The binder, an antibody Fv, covers a patch on a plasmid stabilization system protein where a helix lies beside several strands and a loop. Aromatic side chains make up much of this surface, with charged residues among them.

Target sequence: MTWLVNFSAQAEKFLKQQRIPKDIIYRLIQKALMKFRGERININLKKLGGVWEGFYRIRKGKVRIMAEFNFDNASVYIEVIDWRGNAYKS

Starting design: VH: EVQLLESGGGLVQPGGSLRLSCAASGFTISDYYMSWVRQAPGKGLEWVSSINDNNGNTYYADSVKGRFTISRDNSKNTLYLQMNSLRAEDTAVYYCARFYLSYGRPSGSSEVWGQGTTVTVSS VL: QAVLTQPASLSASPGASASLTCTLRSGISVGYYQIYWYQQKPGSPPQYLLRYYSEFYKQQGSGVPSRFSGSKDASANAGILLISGLQSEDEADYYCMIIPDNRLVFGGGTKLTVL

Co-folded model of the target and the binder:
């Protein structure tokens, strides 16, 4: 099944400004999907709560991704990509 | 508070028509995947029709396709089901339901069901 | 062949566990689908209980006790609703549902009796 990955305006801008190729993001999403399917995958993936209910956080190095996955229509929406923690607040 | 209220059910003869309404409050109906689900007396749940939140595409169960039409009026925040060429097997309680199926929706959204409206098709 | 098959009835004692199955027809895999579960009591609309795709992608409905849980049995091609510590108020009809291609598909329902 082919998954559709969509980026928020914030996520698009962050990737462009930090010169991060989307391929890195696609590979992380692919790993997350494999983990969701029950495979043993080394990925930093956490379910979020509170105001982020329904979202998951992926971390790799200093980069943090917050995304919503929909297994009914095979789609991913990436709401936020930023630096880990609050040390990199704009 | 989030609510759905169905109306327009009643007794109708075979071949007749009815229009069901579902008034929504506490949320904007066009932001959600909206559905009609029915339940015949003593039977299980049967999906009837849905309208997609983002593109307005409509979907129908094979048993009602060509006879029923789902629509919405965003200015009245109301979902409709126009039922034509009614048959005895259409006799059921009709529920209006809100589903969260699109990504990018506000977090905390959940399914909401109305109390139902009864349609009886009988000579 | 129905898309989703549920046993028509199931009985269990108070305090025991009930395992309700939702079997997908040949040609479609339970591994691809998020399984939704609903409880319905007489005279009331269905109530959302939970959805289950995997242990890493699942959701409990608001106010639904933790004794309700979802799982899958891949060898049986089935979704599972487990109700542990059965109480008399758990006596109800239970439906599973999946959403293939923007269409809702319900199982036939299981009547759970707590004796």
């Amino acid at each position: 099944m082919t998954w559709l990955v969509n980026f928020s305006a914030q996520a698009e801008k962050f990737l462009k400004q930090q010169r991060i190729p989307k391929d890195i993001i696609y590979r992380l999403i692919q790993k997350a999907l494999m983990k969701f399917r029950g495979e043993r995958i080394n990925i930093n993936l956490k379910k979020l709560g509170g105001v982020w209910e329904g979202f998951y956080r992926i971390r790799k190095g200093k980069v943090r991704i917050m995304a919503e996955f929909n297994f009914d229509n095979a789609s991913v929406y990436i709401e936020v990509i930023d630096w880990r923690g609050n040390a990199y607040k704009s | 508070e989030v609510q759905l209220l169905e109306s327009g059910g009643g007794l109708v003869q075979p071949g007749g028509s009815l229009r069901l309404s579902c008034a929504a409050s506490g949320f904007t109906i066009s932001d959600y995947y909206m559905s009609w689900v029915r339940q015949a007396p003593g039977k299980g749940l049967e999906w009837v029709s849905s309208i997609n939140d983002n593109n307005g595409n409509t979907y129908y169960a094979d048993s009602v396709k060509g006879r029923f039409t789902i629509s919405r009026d965003n200015s009245k925040n109301t979902l409709y089901l126009q039922m034509n060429s009614l048959r005895a097997e259409d006799t059921a309680v009709y529920y209006c339901a809100r589903f969260y199926l699109s990504y990018g929706r506000p977090s905390g959204s959940s399914e909401v069901w109305g109390q139902g409206t009864t349609v009886t098709v009988s000579s | 062949q129905a898309v989703l098959t549920q046993p028509a009835s199931l009985s269990a004692s108070p305090g025991a566990s009930a395992s309700l199955t939702c079997t997908l027809r040949s040609g479609i895999s339970v591994g691809y689908y998020q399984i939704y579960w609903y409880q319905q009591k007489p005279g009331s609309p269905p109530q959302y209980l939970l959805r289950y795709y995997s242990e890493f992608y699942k959701q409990q409905g608001s106010g639904v006790p933790s004794r309700f849980s979802g799982s899958k049995d891949a060898s049986a091609n089935a979704g599972i609703l487990l109700i542990s510590g059965l109480q008399s108020e758990d006596e109800a009809d239970y439906y599973c549902m999946i959403i293939p291609d923007n269409r809702l598909v319900f199982g036939g329902g299981t009547k759970l009796t707590v004796l």

Numbering runs sequentially along each chain rather than following an antibody scheme. All structures here are computed, and every verdict on binding reflects a prediction about the interface, not a measurement.

At the start, CDR-L2 rests against the target's helix residues K35, F36 and R37 and its aromatics Y56, F69 and F71. CDR-L1 and CDR-L3 meet target D72 in the loop, while CDR-H3 reaches target N6 and Y77. Each mutant is made from, and compared with, the best design so far, called the working design.

## Mutant 1

Heavy-chain P106->R + light-chain F56->L is predicted to boost binding. In CDR-L2, leucine keeps the phenylalanine's packing against target K35 and F36, and its backbone gains a hydrogen bond to target Y56. Neither residue at CDR-H3 position 106 makes a stable contact. The smaller side chain may help CDR-L2 settle, though either replacement could be responsible. Both enter the working design.

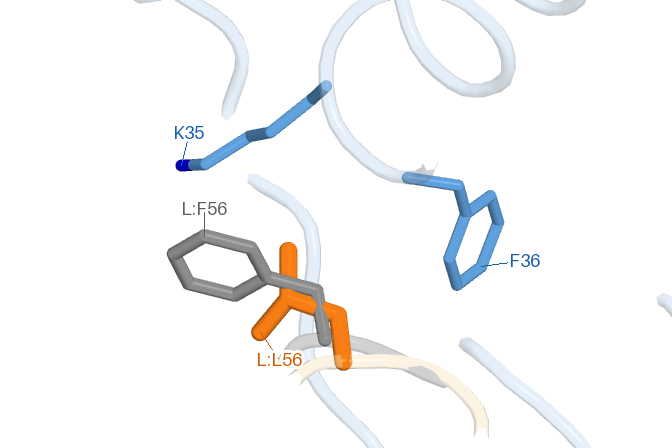
Light-chain F56->L beside target K35 and F36, with the old side chain gray, the new one orange and target residues blue. Here and below, any dashes link polar atoms that lie close in one sampled model; the discussion ignores those that don't recur across predictions.

## Mutant 2

Predicted binding is weaker with light-chain Y36->H + Y53->Q. Histidine in CDR-L1 preserves the hydrogen bond and packing with target D72. Glutamine in CDR-L2 keeps target F71 but loses F36 and R37, which suggests that a polar amide covers this largely hydrophobic spot poorly. Neither replacement is kept.

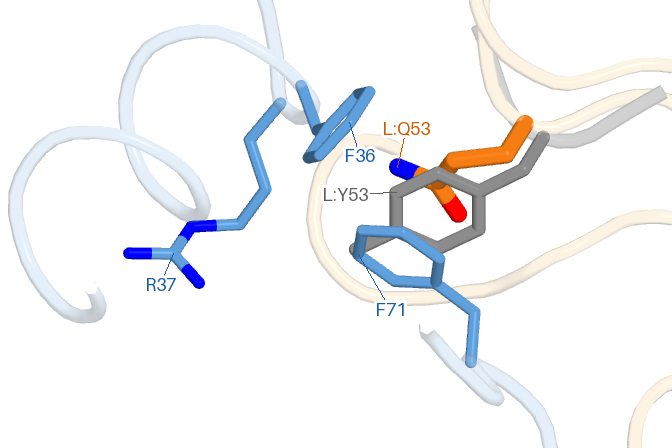
Light-chain Y53->Q with target F36, R37 and F71.

## Mutant 3

Heavy-chain R105->Q + light-chain Y57->W is predicted to be strongly deleterious and is dropped. The CDR-H3 arginine only grazes the target, whereas the CDR-L2 tyrosine nestles among target F36, Y56, F69 and F71 and hydrogen-bonds to the F69 backbone. The mutant cannot be placed reliably, perhaps because tryptophan is bulkier and lacks the hydroxyl.

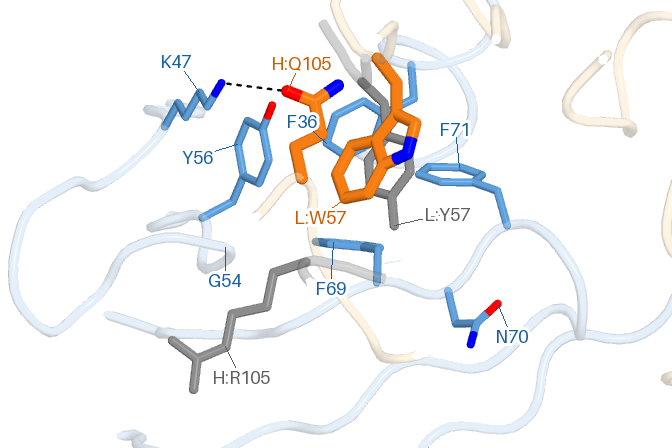
Light-chain Y57->W + heavy-chain R105->Q, with target residues including F36, Y56, F69 and F71.

## Mutant 4

Light-chain L56->F + I99->N is predicted to diminish binding, so the working design stands. The restored phenylalanine keeps leucine's contacts, backbone bond included, and adds packing against target L45 and Y56. In CDR-L3, asparagine touches target D72 as isoleucine does. Heavy-chain Y103 loses target Y77, but the contacts at the replaced positions do not explain the decline.

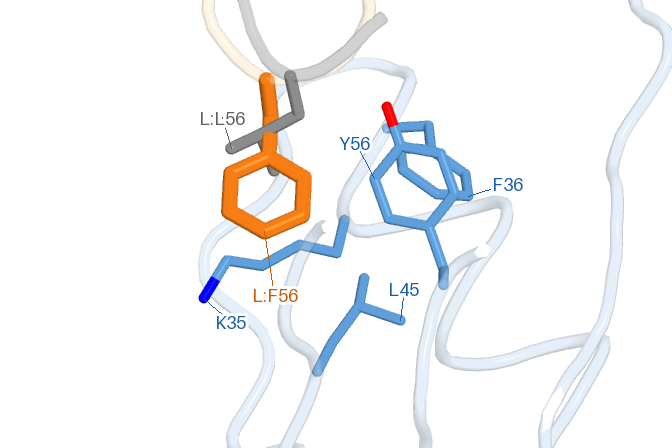
Light-chain L56->F among target K35, F36, L45 and Y56.

## Mutant 5

With heavy-chain Y103->F + light-chain Y53->R, predicted binding is much weaker, and the pair is discarded. No dependable bound structure emerges. Phenylalanine removes the hydroxyl from a CDR-H3 ring that lies against target E68 and Y77. Arginine brings positive charge to a position touching target F36, F71 and the already positive R37, a plausible mismatch.

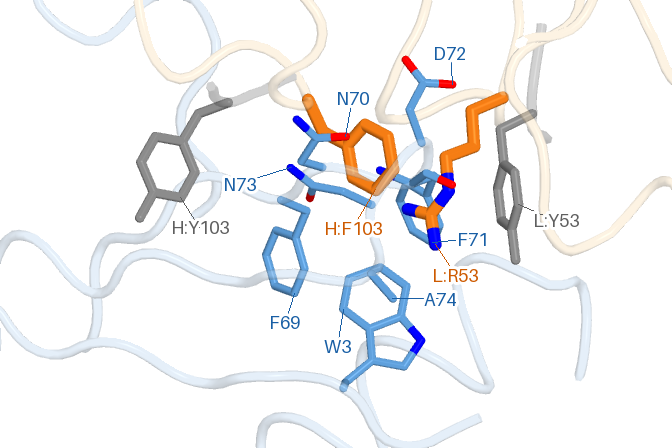
Heavy-chain Y103->F + light-chain Y53->R overlaid on the working design's pose, near target W3 and F69 through A74.

## Mutant 6

Light-chain Y36->F + L56->E is predicted to diminish binding sharply. The binder's placement becomes uncertain, so only the old contacts offer clues. Phenylalanine has no hydroxyl to offer target D72, and glutamate may be a poor substitute for leucine against target F36, even with the positive K35 nearby. The working design is unchanged.

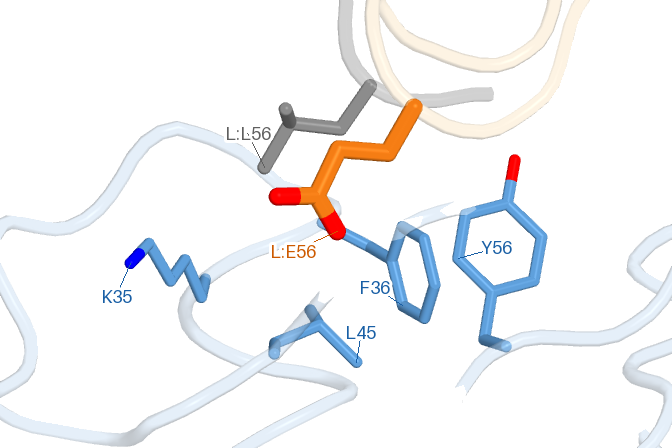
Light-chain L56->E superimposed on the working design's pose, with target K35, F36, L45 and Y56.

## Mutant 7

Heavy-chain Y103->M + light-chain Q34->K is predicted to be highly deleterious and is not kept. Methionine removes the ring that meets target E68 and Y77, while lysine replaces a CDR-L1 hydrogen-bond partner of target D72. Lysine could in principle pair with that aspartate, but the model finds no convincing complex, and the cause remains open.

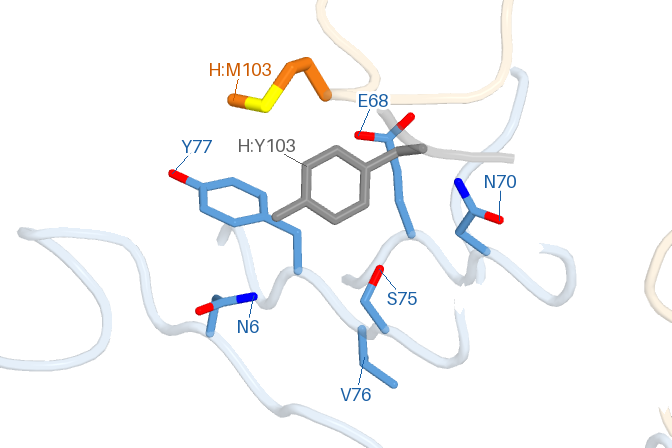
Heavy-chain Y103->M laid onto the working design's pose, near target N6, E68, N70 and Y77.

## Mutant 8

Predicted binding is weaker for heavy-chain Y103->W + light-chain Y36->N, and neither is retained. Tryptophan enlarges the ring beside target E68 and Y77, and asparagine may be too short to reach target D72 as tyrosine does. Any explanation is tentative because the mutant has no reliable docked arrangement.

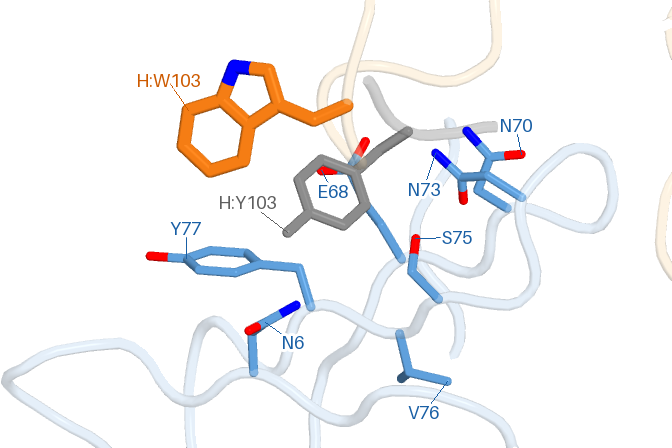
Heavy-chain Y103->W placed on the working design's pose, near target N6, E68, N73 and Y77.

## Mutant 9

Heavy-chain Y100->W + light-chain Y53->L is predicted to be beneficial, and both join the working design. In CDR-H3, tryptophan packs against target D72, where tyrosine has no lasting contact. Leucine holds target F36 and F71 while releasing R37.

The binder also shifts. Light-chain framework residue R51 forms a salt bridge with target D72, and light-chain Y32 and Y57 gain hydrogen bonds involving backbone atoms with target R37 and F71, respectively. Some packing against target K35, D72 and Y77 is lost. The new polar contacts may outweigh that loss, but neither replacement can be credited alone.

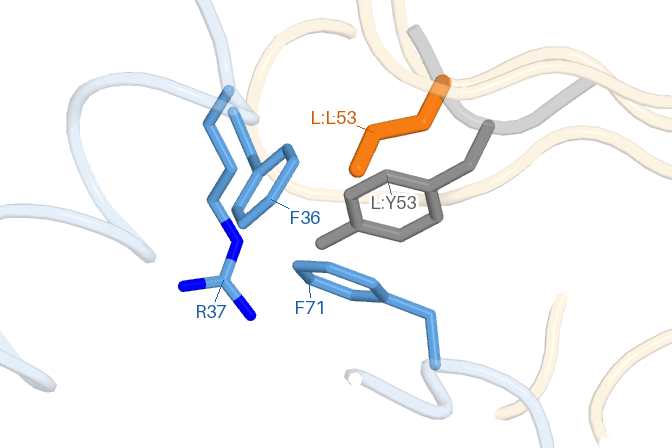
Light-chain Y53->L against target F36, R37 and F71.

## Mutant 10

Heavy-chain W100->K + light-chain L53->H is predicted to diminish binding greatly. Lysine loses tryptophan's contact with target D72 despite its complementary charge, while histidine still touches target F36 and F71. The binder moves, and heavy-chain R105 loses its salt bridge to target E68. New contacts from heavy-chain L101 and Y103 apparently fail to compensate. The pair is dropped.

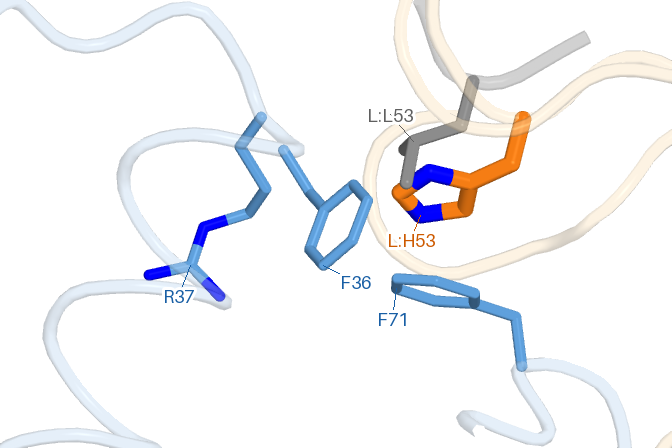
Light-chain L53->H beside target F36, R37 and F71.

## Mutant 11

Light-chain L53->F + D101->T is predicted to be deleterious and is set aside. Threonine gives up a faint CDR-L3 contact with target M1. Phenylalanine adds packing against target R37, and packing grows elsewhere too, but the salt bridge and hydrogen bonds gained in mutant 9 disappear. A ring here may prevent the seating that leucine allows.

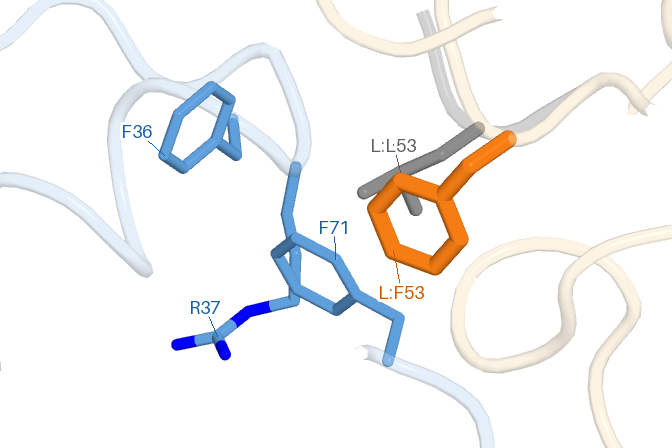
Light-chain L53->F with target F36, R37 and F71.

## Mutant 12

Predicted binding is far weaker with heavy-chain R106->I + light-chain L53->Q. In the working design, which stays as it is, the arginine's backbone hydrogen-bonds to target N70 and leucine covers target F36 and F71. The mutant has no well-defined position on the target. As in mutant 2, glutamine may suit those rings poorly, though an altered CDR-H3 could also contribute.

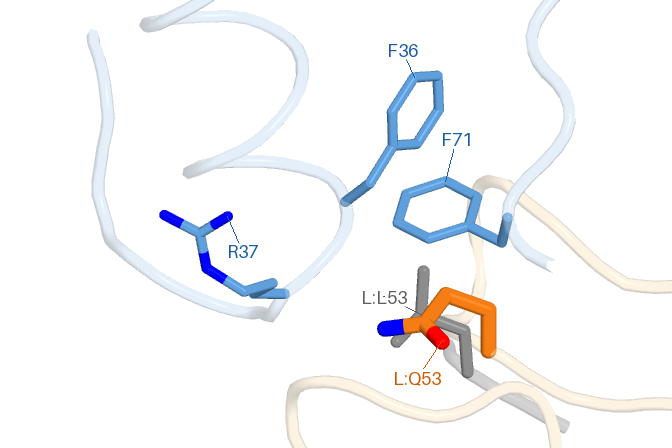
Light-chain L53->Q near target F36, R37 and F71.

## Mutant 13

Light-chain Q34->S + L53->Q is predicted to be severely deleterious, and neither carries forward. Serine shortens a side chain that hydrogen-bonds to target D72, and glutamine replaces the leucine facing target F36 and F71. The modelled complex is again unreliable. The replacement shared with mutant 2 and mutant 12 is the natural suspect, although it is never tested alone.

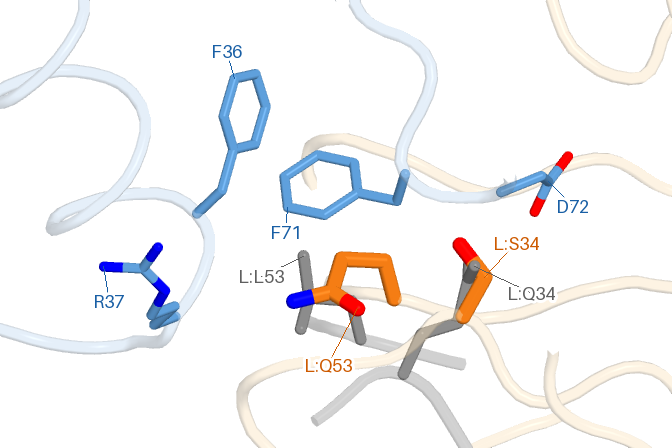
Light-chain Q34->S + L53->Q with target F36, R37, F71 and D72.

## Mutant 14

Heavy-chain S107->D + light-chain Y57->W is predicted to diminish binding substantially and is rejected. Tryptophan reaches the same target aromatics as tyrosine but loses the hydrogen bonds to the F69 and F71 backbone. Neighboring light-chain L56 also loses its hold on target F36 and Y56, so aromatic bulk alone seems insufficient. In CDR-H3, aspartate loses serine's light touch on target N70 and D72, possibly through charge repulsion.

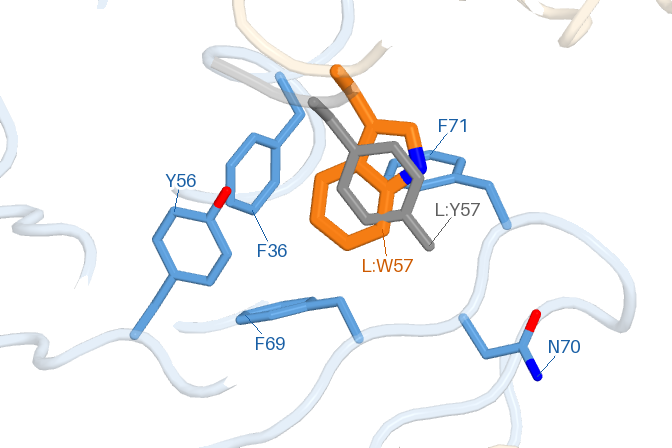
Light-chain Y57->W among target F36, Y56, F69, N70 and F71.

## Mutant 15

With light-chain Q34->L + I99->N, predicted binding is stronger, and both are adopted. Leucine trades a hydrogen bond to target D72 for hydrophobic packing against F71. Asparagine turns isoleucine's marginal contact into a hydrogen bond to the target D72 backbone. Light-chain D101 also bonds to the backbone of target M1, and light-chain L56 regains target K35. The same asparagine makes no such bond in mutant 4, so its value probably depends on its surroundings.

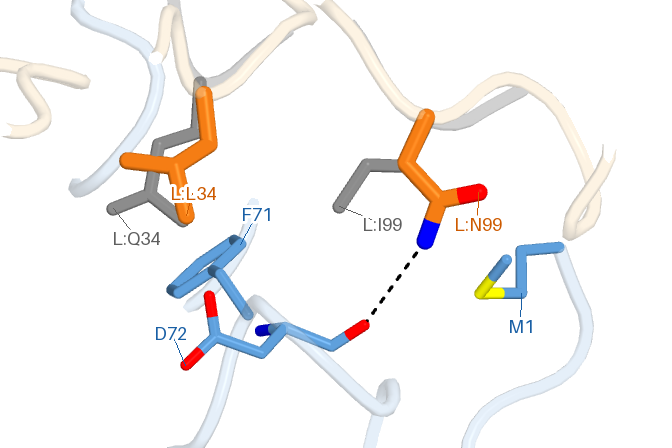
Light-chain Q34->L + I99->N beside target M1, F71 and D72.

## Mutant 16

Light-chain L53->E + N99->L is predicted to be very deleterious, leaving the working design in place. Glutamate puts a charge where leucine meets target F36, R37 and F71, and the new CDR-L3 leucine lacks an amide to bond with the target D72 backbone. Either could be costly, but no trustworthy bound structure is available to separate them.

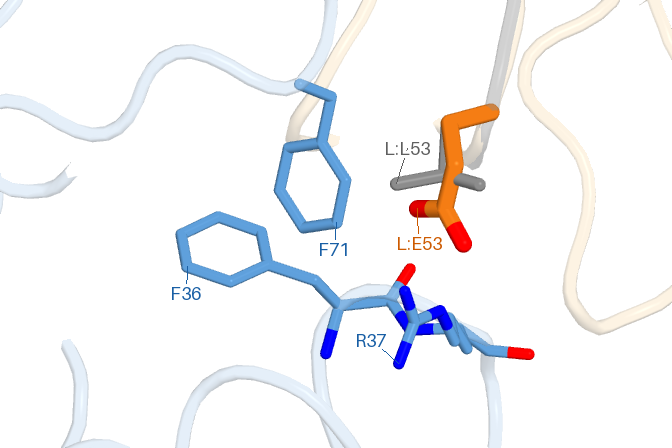
Light-chain L53->E overlaid on the working design's pose, with target F36, R37 and F71.

## Mutant 17

For light-chain Y32->L + L56->A, predicted binding is much weaker. In CDR-L1, packing and a backbone hydrogen bond with target R37 dwindle to a glancing contact. Alanine loses target K35 and only brushes F36 and Y56. Backbone bonds vanish at both positions, suggesting that the larger side chains help hold the main chain in place. Neither replacement is kept.

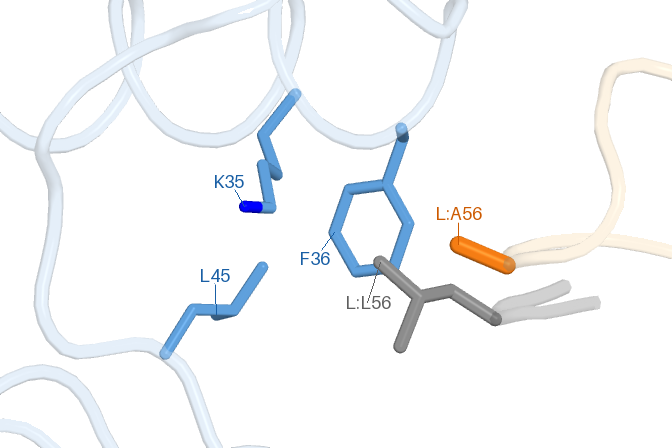
Light-chain L56->A near target K35, F36 and L45.

## Mutant 18

Heavy-chain R105->W + light-chain G31->Q is predicted to diminish binding steeply and is discarded. Tryptophan still lies against target E68 and Y77, but a hydrogen bond to E68 replaces arginine's salt bridges with E68 and E79. In CDR-L1, glutamine gains packing and a hydrogen bond with target R37 as light-chain Y32 loses its own bond there. The missing charge pairing is a likely cost.

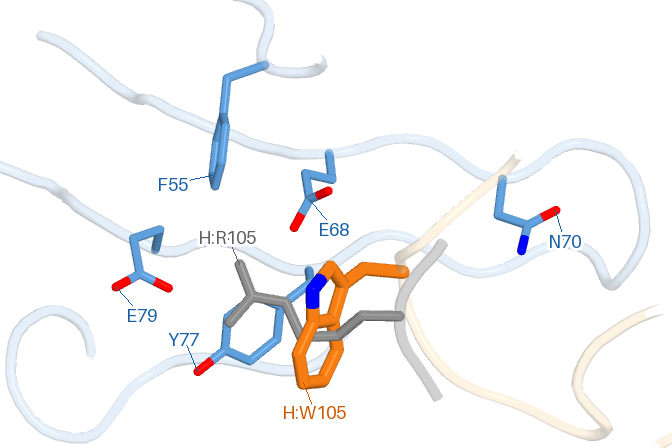
Heavy-chain R105->W with target F55, E68, N70, Y77 and E79.

## The resulting design and the target's preferences

The best design overall is mutant 15, with far stronger predicted binding than the start. It carries heavy-chain Y100->W + P106->R and light-chain Q34->L + Y53->L + F56->L + I99->N.

Final design: VH: EVQLLESGGGLVQPGGSLRLSCAASGFTISDYYMSWVRQAPGKGLEWVSSINDNNGNTYYADSVKGRFTISRDNSKNTLYLQMNSLRAEDTAVYYCARFWLSYGRRSGSSEVWGQGTTVTVSS VL: QAVLTQPASLSASPGASASLTCTLRSGISVGYYLIYWYQQKPGSPPQYLLRYLSELYKQQGSGVPSRFSGSKDASANAGILLISGLQSEDEADYYCMINPDNRLVFGGGTKLTVL

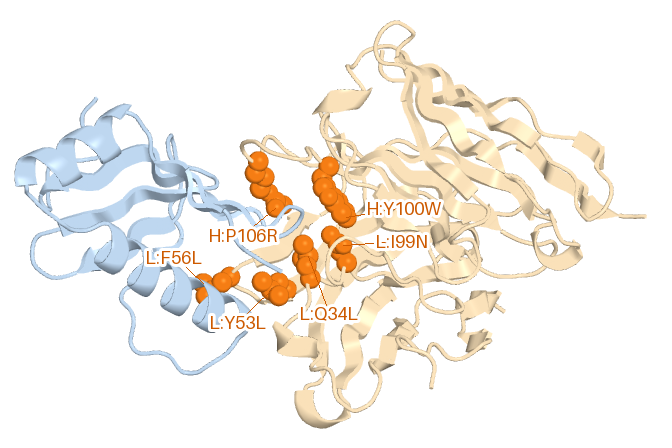
The whole final complex, with the target pale blue, the binder pale orange and side chains that differ from the start as orange spheres.

Because the replacements come in pairs, preferences at single positions are inferences. Over the target's aromatic patch around F36 and F71, the predictions favor medium-sized aliphatic side chains, with leucine at light-chain 34, 53 and 56. They favor tyrosine at light-chain 57, where it both packs among the rings and hydrogen-bonds to the target backbone, and at light-chain 32 beside target R37.

Around target D72, the favored arrangement combines packing from heavy-chain W100 with polar contacts from light-chain Y36, R51 and N99. The acidic pair on the target's strands, E68 and E79, is well matched by arginine at heavy-chain 105.

The predictions disfavor polar, charged or aromatic substitutes for light-chain L53, alanine or glutamate at light-chain 56, tryptophan at light-chain 57, and loss of the charge at heavy-chain 105. Neither mutant that introduces lysine near target D72 fares well. In general, they favor added packing that preserves the interface's salt bridges and backbone hydrogen bonds.